User: The target is the killer suppression protein HigA from Planctomycetia, possibly just one domain of it: MLIGYASTKLEKVCTKRKETLKALSQESAEVLPRRLEDLEAFNNLGQIPIRQTPLHFHPLREDRSGEYVIKLKGGDGIVFRPTGDFETSEDGAPILASVTKIEVVLVGNYHSND

The starting design is a 69-residue minibinder: MSIVEMILEDIRQQPDASPELVEEAERLLKEIEKNPGDEELIRRFLALIGDQPKKFRRVVRIYLEAFAQ

Where do they meet?

Model: Binder helices 1 and 4 cover a target site running from the helical Arg34, Glu37, Asp38 and Ala41, past Phe42 and Gln47, to a loop bearing Pro49, Gln52, Thr53, Pro54 and Leu55. All structures and binding outcomes here are computed, not measured. Each step edits the binder and is compared with the parent, the best design so far.

User: The first step is Glu65 to Ala, in helix 4. The glutamate rests against target Pro54.

Model: Predicted binding is improved, and the edit is kept. Alanine still touches Pro54, whose nonpolar ring probably suits a methyl group better than a long, charged neighbour.

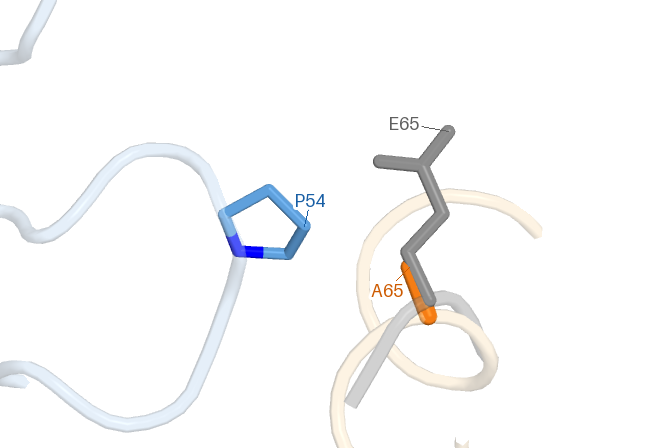
Glu65 to Ala beside target Pro54, with the old side chain gray, the new one orange and target residues blue. Each close-up shows one of several predicted models, with close polar atoms joined by dashes; the discussion ignores those that don't recur across predictions.

User: What about Ile62 to Ala? The isoleucine nestles among target Asp38, Phe42, Thr53 and Leu55.

Model: Predicted binding is greatly reduced, and the binder has no reliable placement on the target. Isoleucine likely fills a largely hydrophobic hollow that alanine cannot.

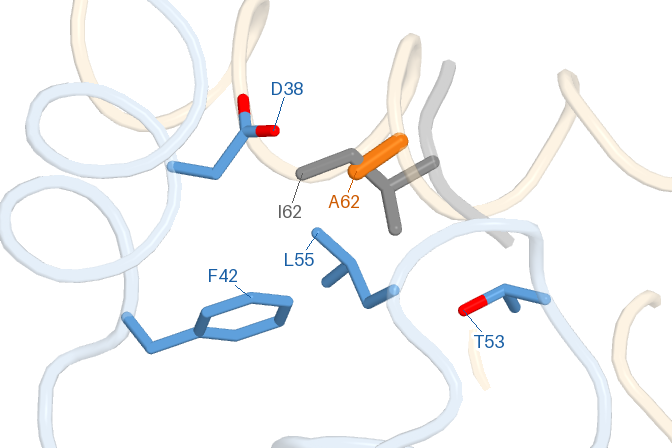
Ile62 to Ala, with target Asp38, Phe42, Thr53 and Leu55.

User: And Ala65 to Leu, where the alanine touches target Pro54?

Model: That sharply reduces predicted binding. Leucine also reaches Pro54, but binder Arg58 stops packing against target Asp38. The extra bulk may displace the helix, so being nonpolar seems insufficient here.

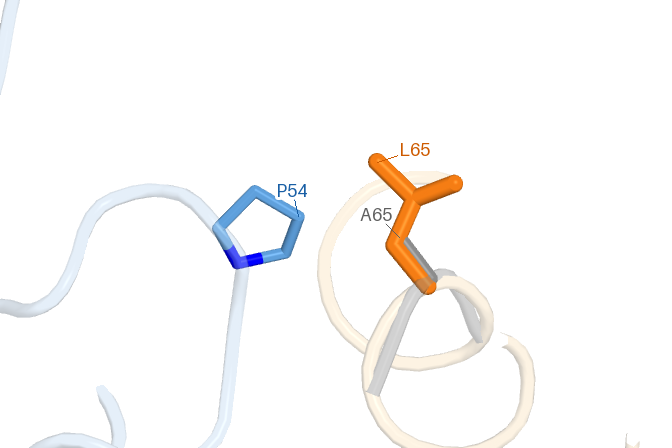
Ala65 to Leu, with target Pro54.

User: Next door, Ala66 lies against target Thr53. What does Ala66 to Glu do?

Model: Predicted binding is reduced. Glutamate keeps that contact and hydrogen-bonds to the Thr53 backbone, but packing is lost between binder Ile62 and Thr53, and between binder Arg58 and target Asp38. The new bond may not repay that disturbance.

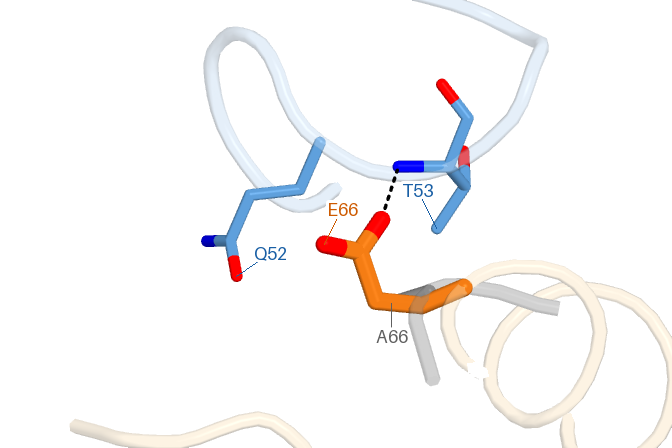
Ala66 to Glu, with target Gln52 and Thr53.

User: In helix 1, Asp10 hydrogen-bonds to target Gln47. How does Asp10 to Arg fare?

Model: Predicted binding is essentially unchanged, so the parent keeps aspartate. Arginine leans on Gln47 without the hydrogen bond, suggesting that neither this bond nor a negative charge is essential.

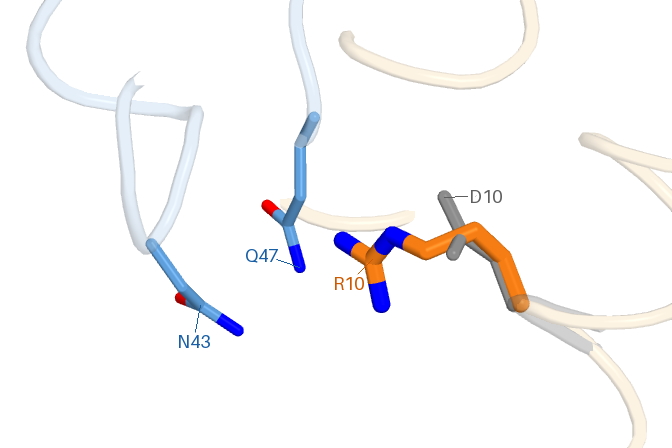
Asp10 to Arg, with target Asn43 and Gln47.

User: Now Tyr63 to Asn, in helix 4. The tyrosine touches target Phe42 and Pro49 and hydrogen-bonds to the Gln47 backbone.

Model: This improves predicted binding, and Asn63 joins the parent. It keeps the backbone bond and Pro49 but leaves Phe42. Binder Met6 and Asp10 now pack against Gln47, although binder Arg58 no longer packs against target Asp38, nor binder Ile62 against target Thr53. Removing the ring plausibly lets helix 1 settle closer.

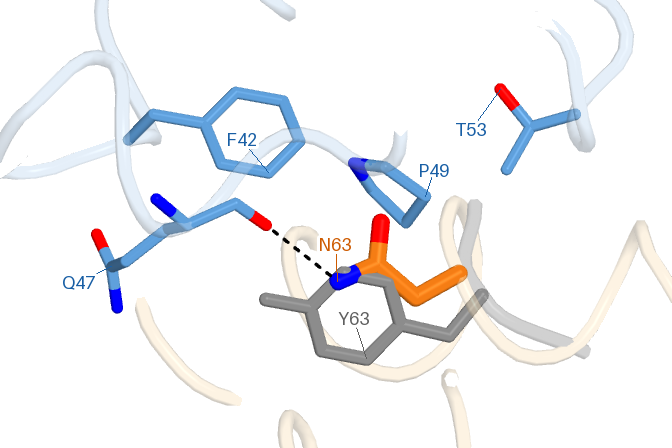
Tyr63 to Asn, with target Phe42, Gln47, Pro49 and Thr53.

User: Asp10 now both touches and hydrogen-bonds to target Gln47. What happens with Asp10 to Ile?

Model: Predicted binding is reduced. Isoleucine touches Gln47 without bonding. Binder Gln13, Val59 and Ala66 gain contacts, while binder Met6 leaves Gln47 and binder Ala65 leaves target Pro54. A hydrophobic group may sit poorly at this polar spot.

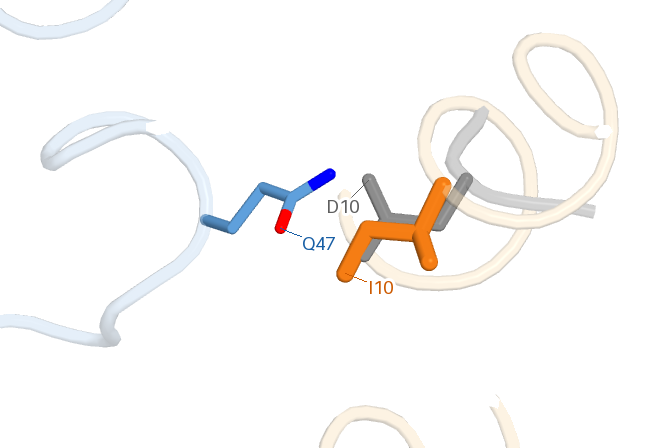
Asp10 to Ile, with target Gln47.

User: Lys55, in helix 4, lies against target Ala41. What about Lys55 to Glu?

Model: Predicted binding is heavily reduced, with no dependable bound arrangement. Target Glu37, Asp38 and Glu40 make this end of the site acidic, so a negative charge is probably repelled.

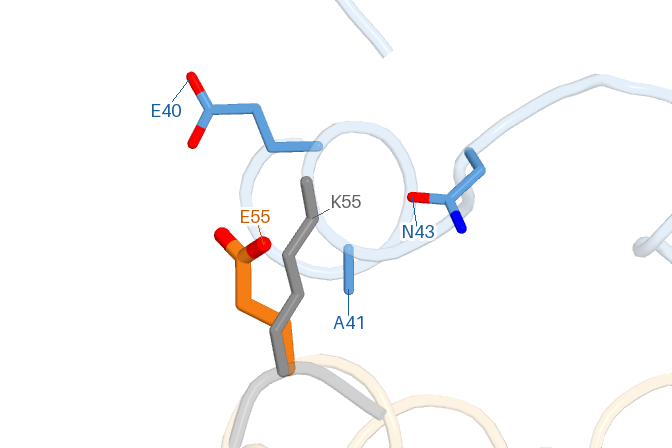
Lys55 to Glu, laid onto the parent's pose, with target Glu40, Ala41 and Asn43.

User: And Asp10 to Asn, again replacing the aspartate that bonds to target Gln47?

Model: A large reduction in predicted binding follows. Asparagine retains both the bond and the packing, and binder Ala66 gains target Gln52, so the contacts don't explain it. Having a charge may matter, since arginine is tolerated in an earlier parent.

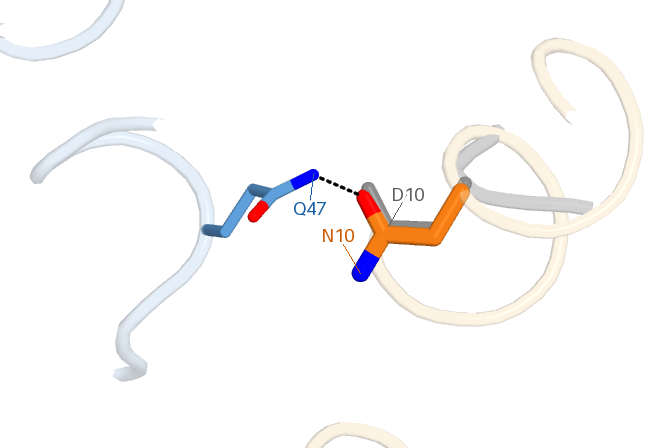
Asp10 to Asn, with target Gln47.

User: Met6, in helix 1, rests on target Gln47 and Pro49. How does Met6 to Trp do?

Model: Predicted binding is much reduced. Tryptophan spreads across target Gly46, Gln47, Ile48 and Pro49, and the backbones of binder Met1 and Ile3 bond to target Gln52. However, Ile3 stops packing against Gln52, and binder Asn63 loses its bond to Gln47. The large ring likely forces a poorer fit.

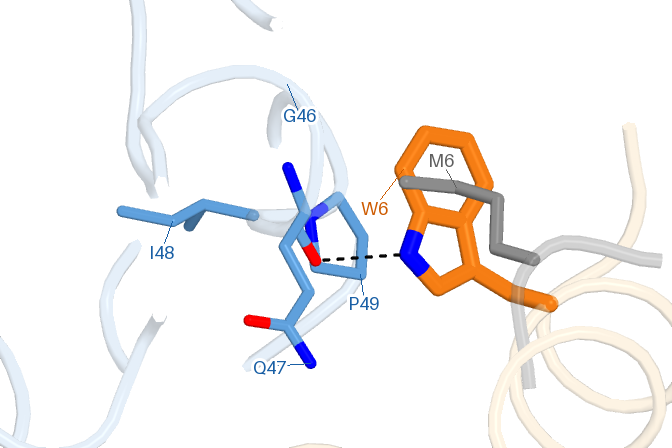
Met6 to Trp, with target Gly46, Gln47, Ile48 and Pro49.

User: A turn away is Ile3, against target Pro49 and Gln52. What of Ile3 to Met?

Model: The edit strongly reduces predicted binding. Methionine reaches the same partners, but binder Met6 slips off target Gln47. Isoleucine's stiffer, branched shape may hold helix 1 in place better.

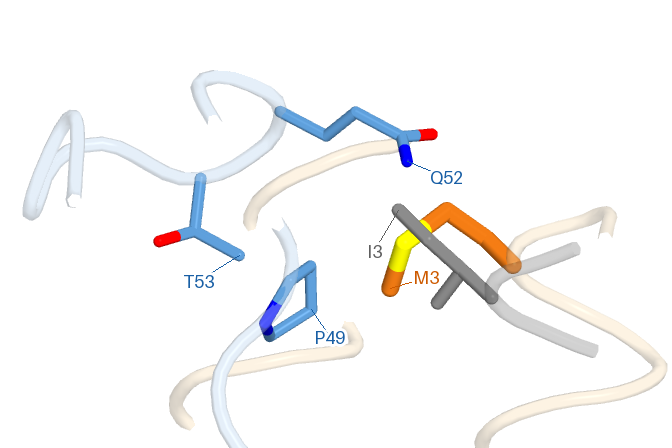
Ile3 to Met, with target Pro49, Gln52 and Thr53.

User: What about Met6 to Asn, replacing the side chain on target Gln47 and Pro49?

Model: Predicted binding is reduced by a wide margin. Asparagine only grazes Pro49. With tryptophan in mind, this suggests the position needs nonpolar reach without great bulk.

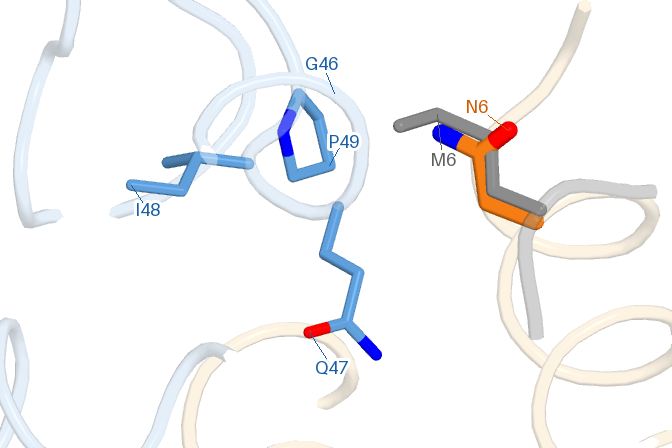
Met6 to Asn, with target Gly46, Gln47, Ile48 and Pro49.

User: Asn63 touches target Pro49 and bonds to the Gln47 backbone. What does Asn63 to Phe give?

Model: Greatly reduced predicted binding. Phenylalanine contacts target Phe42 and Pro49, and binder Ile62 regains target Thr53, but the backbone bond disappears and binder Met6 and Asp10 stop packing against Gln47. The ring seems to restore tyrosine's bulk without its hydrogen bond.

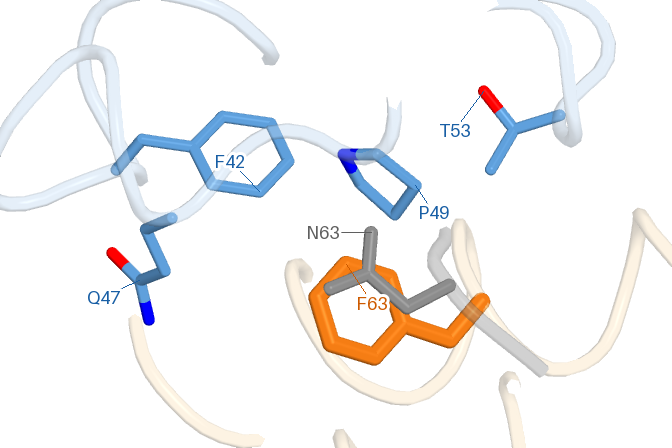
Asn63 to Phe, with target Phe42, Gln47, Pro49 and Thr53.

User: Next is Val59 to Ala, in helix 4. The valine sits on target Ala41 and Phe42.

Model: Predicted binding is improved, and Ala59 is carried forward. It retains both partners, and binder Asn63 now reaches Phe42. The smaller, helix-friendly residue probably allows a closer approach.

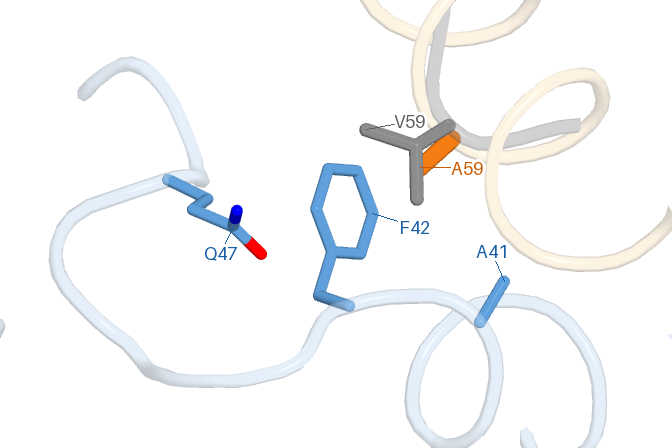
Val59 to Ala, with target Ala41, Phe42 and Gln47.

User: And Glu9 to Asp? This helix 1 glutamate has no consistent contact with the target.

Model: Predicted binding is about the same, and Glu9 stays. Aspartate makes no lasting contact either and keeps the charge, so the interface presumably feels little difference.

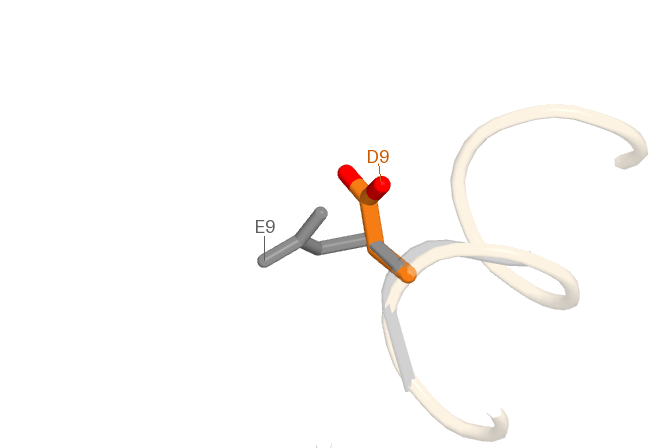
Glu9 to Asp, with no target residue near enough to draw.

User: What comes of Ala65 to Asn, at the contact with target Pro54?

Model: It reduces predicted binding. Asparagine still meets Pro54, but the ring offers its amide no partner. Since glutamate and leucine also trail alanine, small size is the likely requirement.

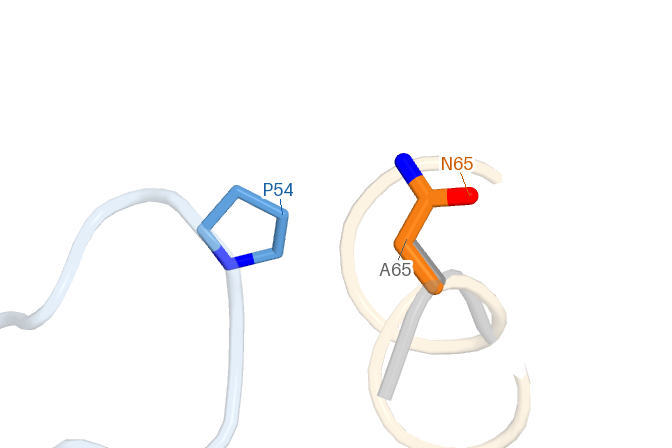
Ala65 to Asn, with target Pro54.

User: How about Asp10 to Val, in place of the aspartate bonded to target Gln47?

Model: Predicted binding is sharply reduced. Valine touches Gln47 without bonding, even as binder Gln13 bonds to target Asn44 and Gln47 and binder Ala66 meets target Gln52. Every uncharged replacement here does worse, hinting at a role for charge that the contacts don't reveal.

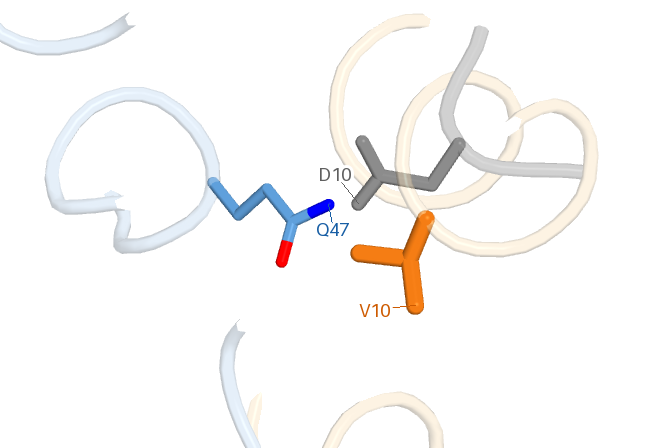
Asp10 to Val, with target Gln47.

User: Phe56, in helix 4, makes no persistent target contact. What does Phe56 to Ala do?

Model: There is a large reduction in predicted binding. Alanine doesn't engage the target either, so interface contacts offer no explanation. The ring may support the binder's own fold.

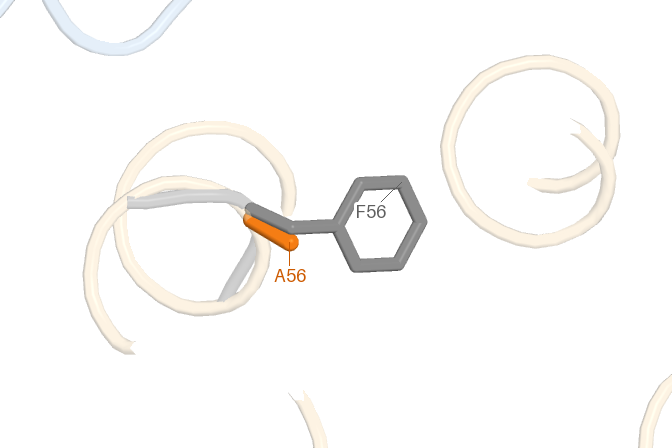
Phe56 to Ala, with no target residue near enough to draw.

User: Which design is best overall?

Model: The one combining Glu65 to Ala, Tyr63 to Asn and Val59 to Ala. Its predicted binding is greatly improved over the start, and its interface is modelled with confidence: MSIVEMILEDIRQQPDASPELVEEAERLLKEIEKNPGDEELIRRFLALIGDQPKKFRRAVRINLAAFAQ

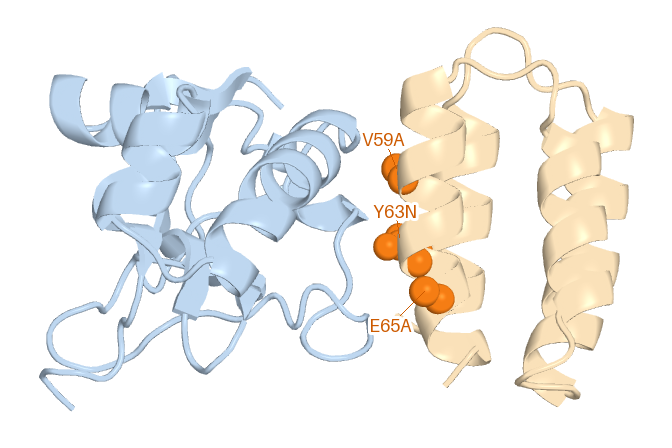
The final complex, target pale blue and binder pale orange, with side chains that differ from the start as orange spheres.

User: So what does this target want from a binder?

Model: On helix 4, the predictions favor a substantial hydrophobic residue, Ile62, against target Phe42 and Leu55, surrounded by compact ones: alanine at 59, 65 and 66, and Asn63 bonding to the target's Gln47 backbone. The acidic end of the site appears to suit positive charge, from binder Lys55 and from binder Arg58, which is never edited but forms salt bridges with target Glu37 and Asp38 and bonds to the target's Arg34 backbone.

On helix 1, they favor branched Ile3 and slender Met6 over target Pro49, and a charged residue at 10 beside target Gln47. They argue against rings at binder positions 6 and 63, larger side chains at 65, an acid at 55 or 66, and cutting Met6, Phe56 or Ile62 down to something small.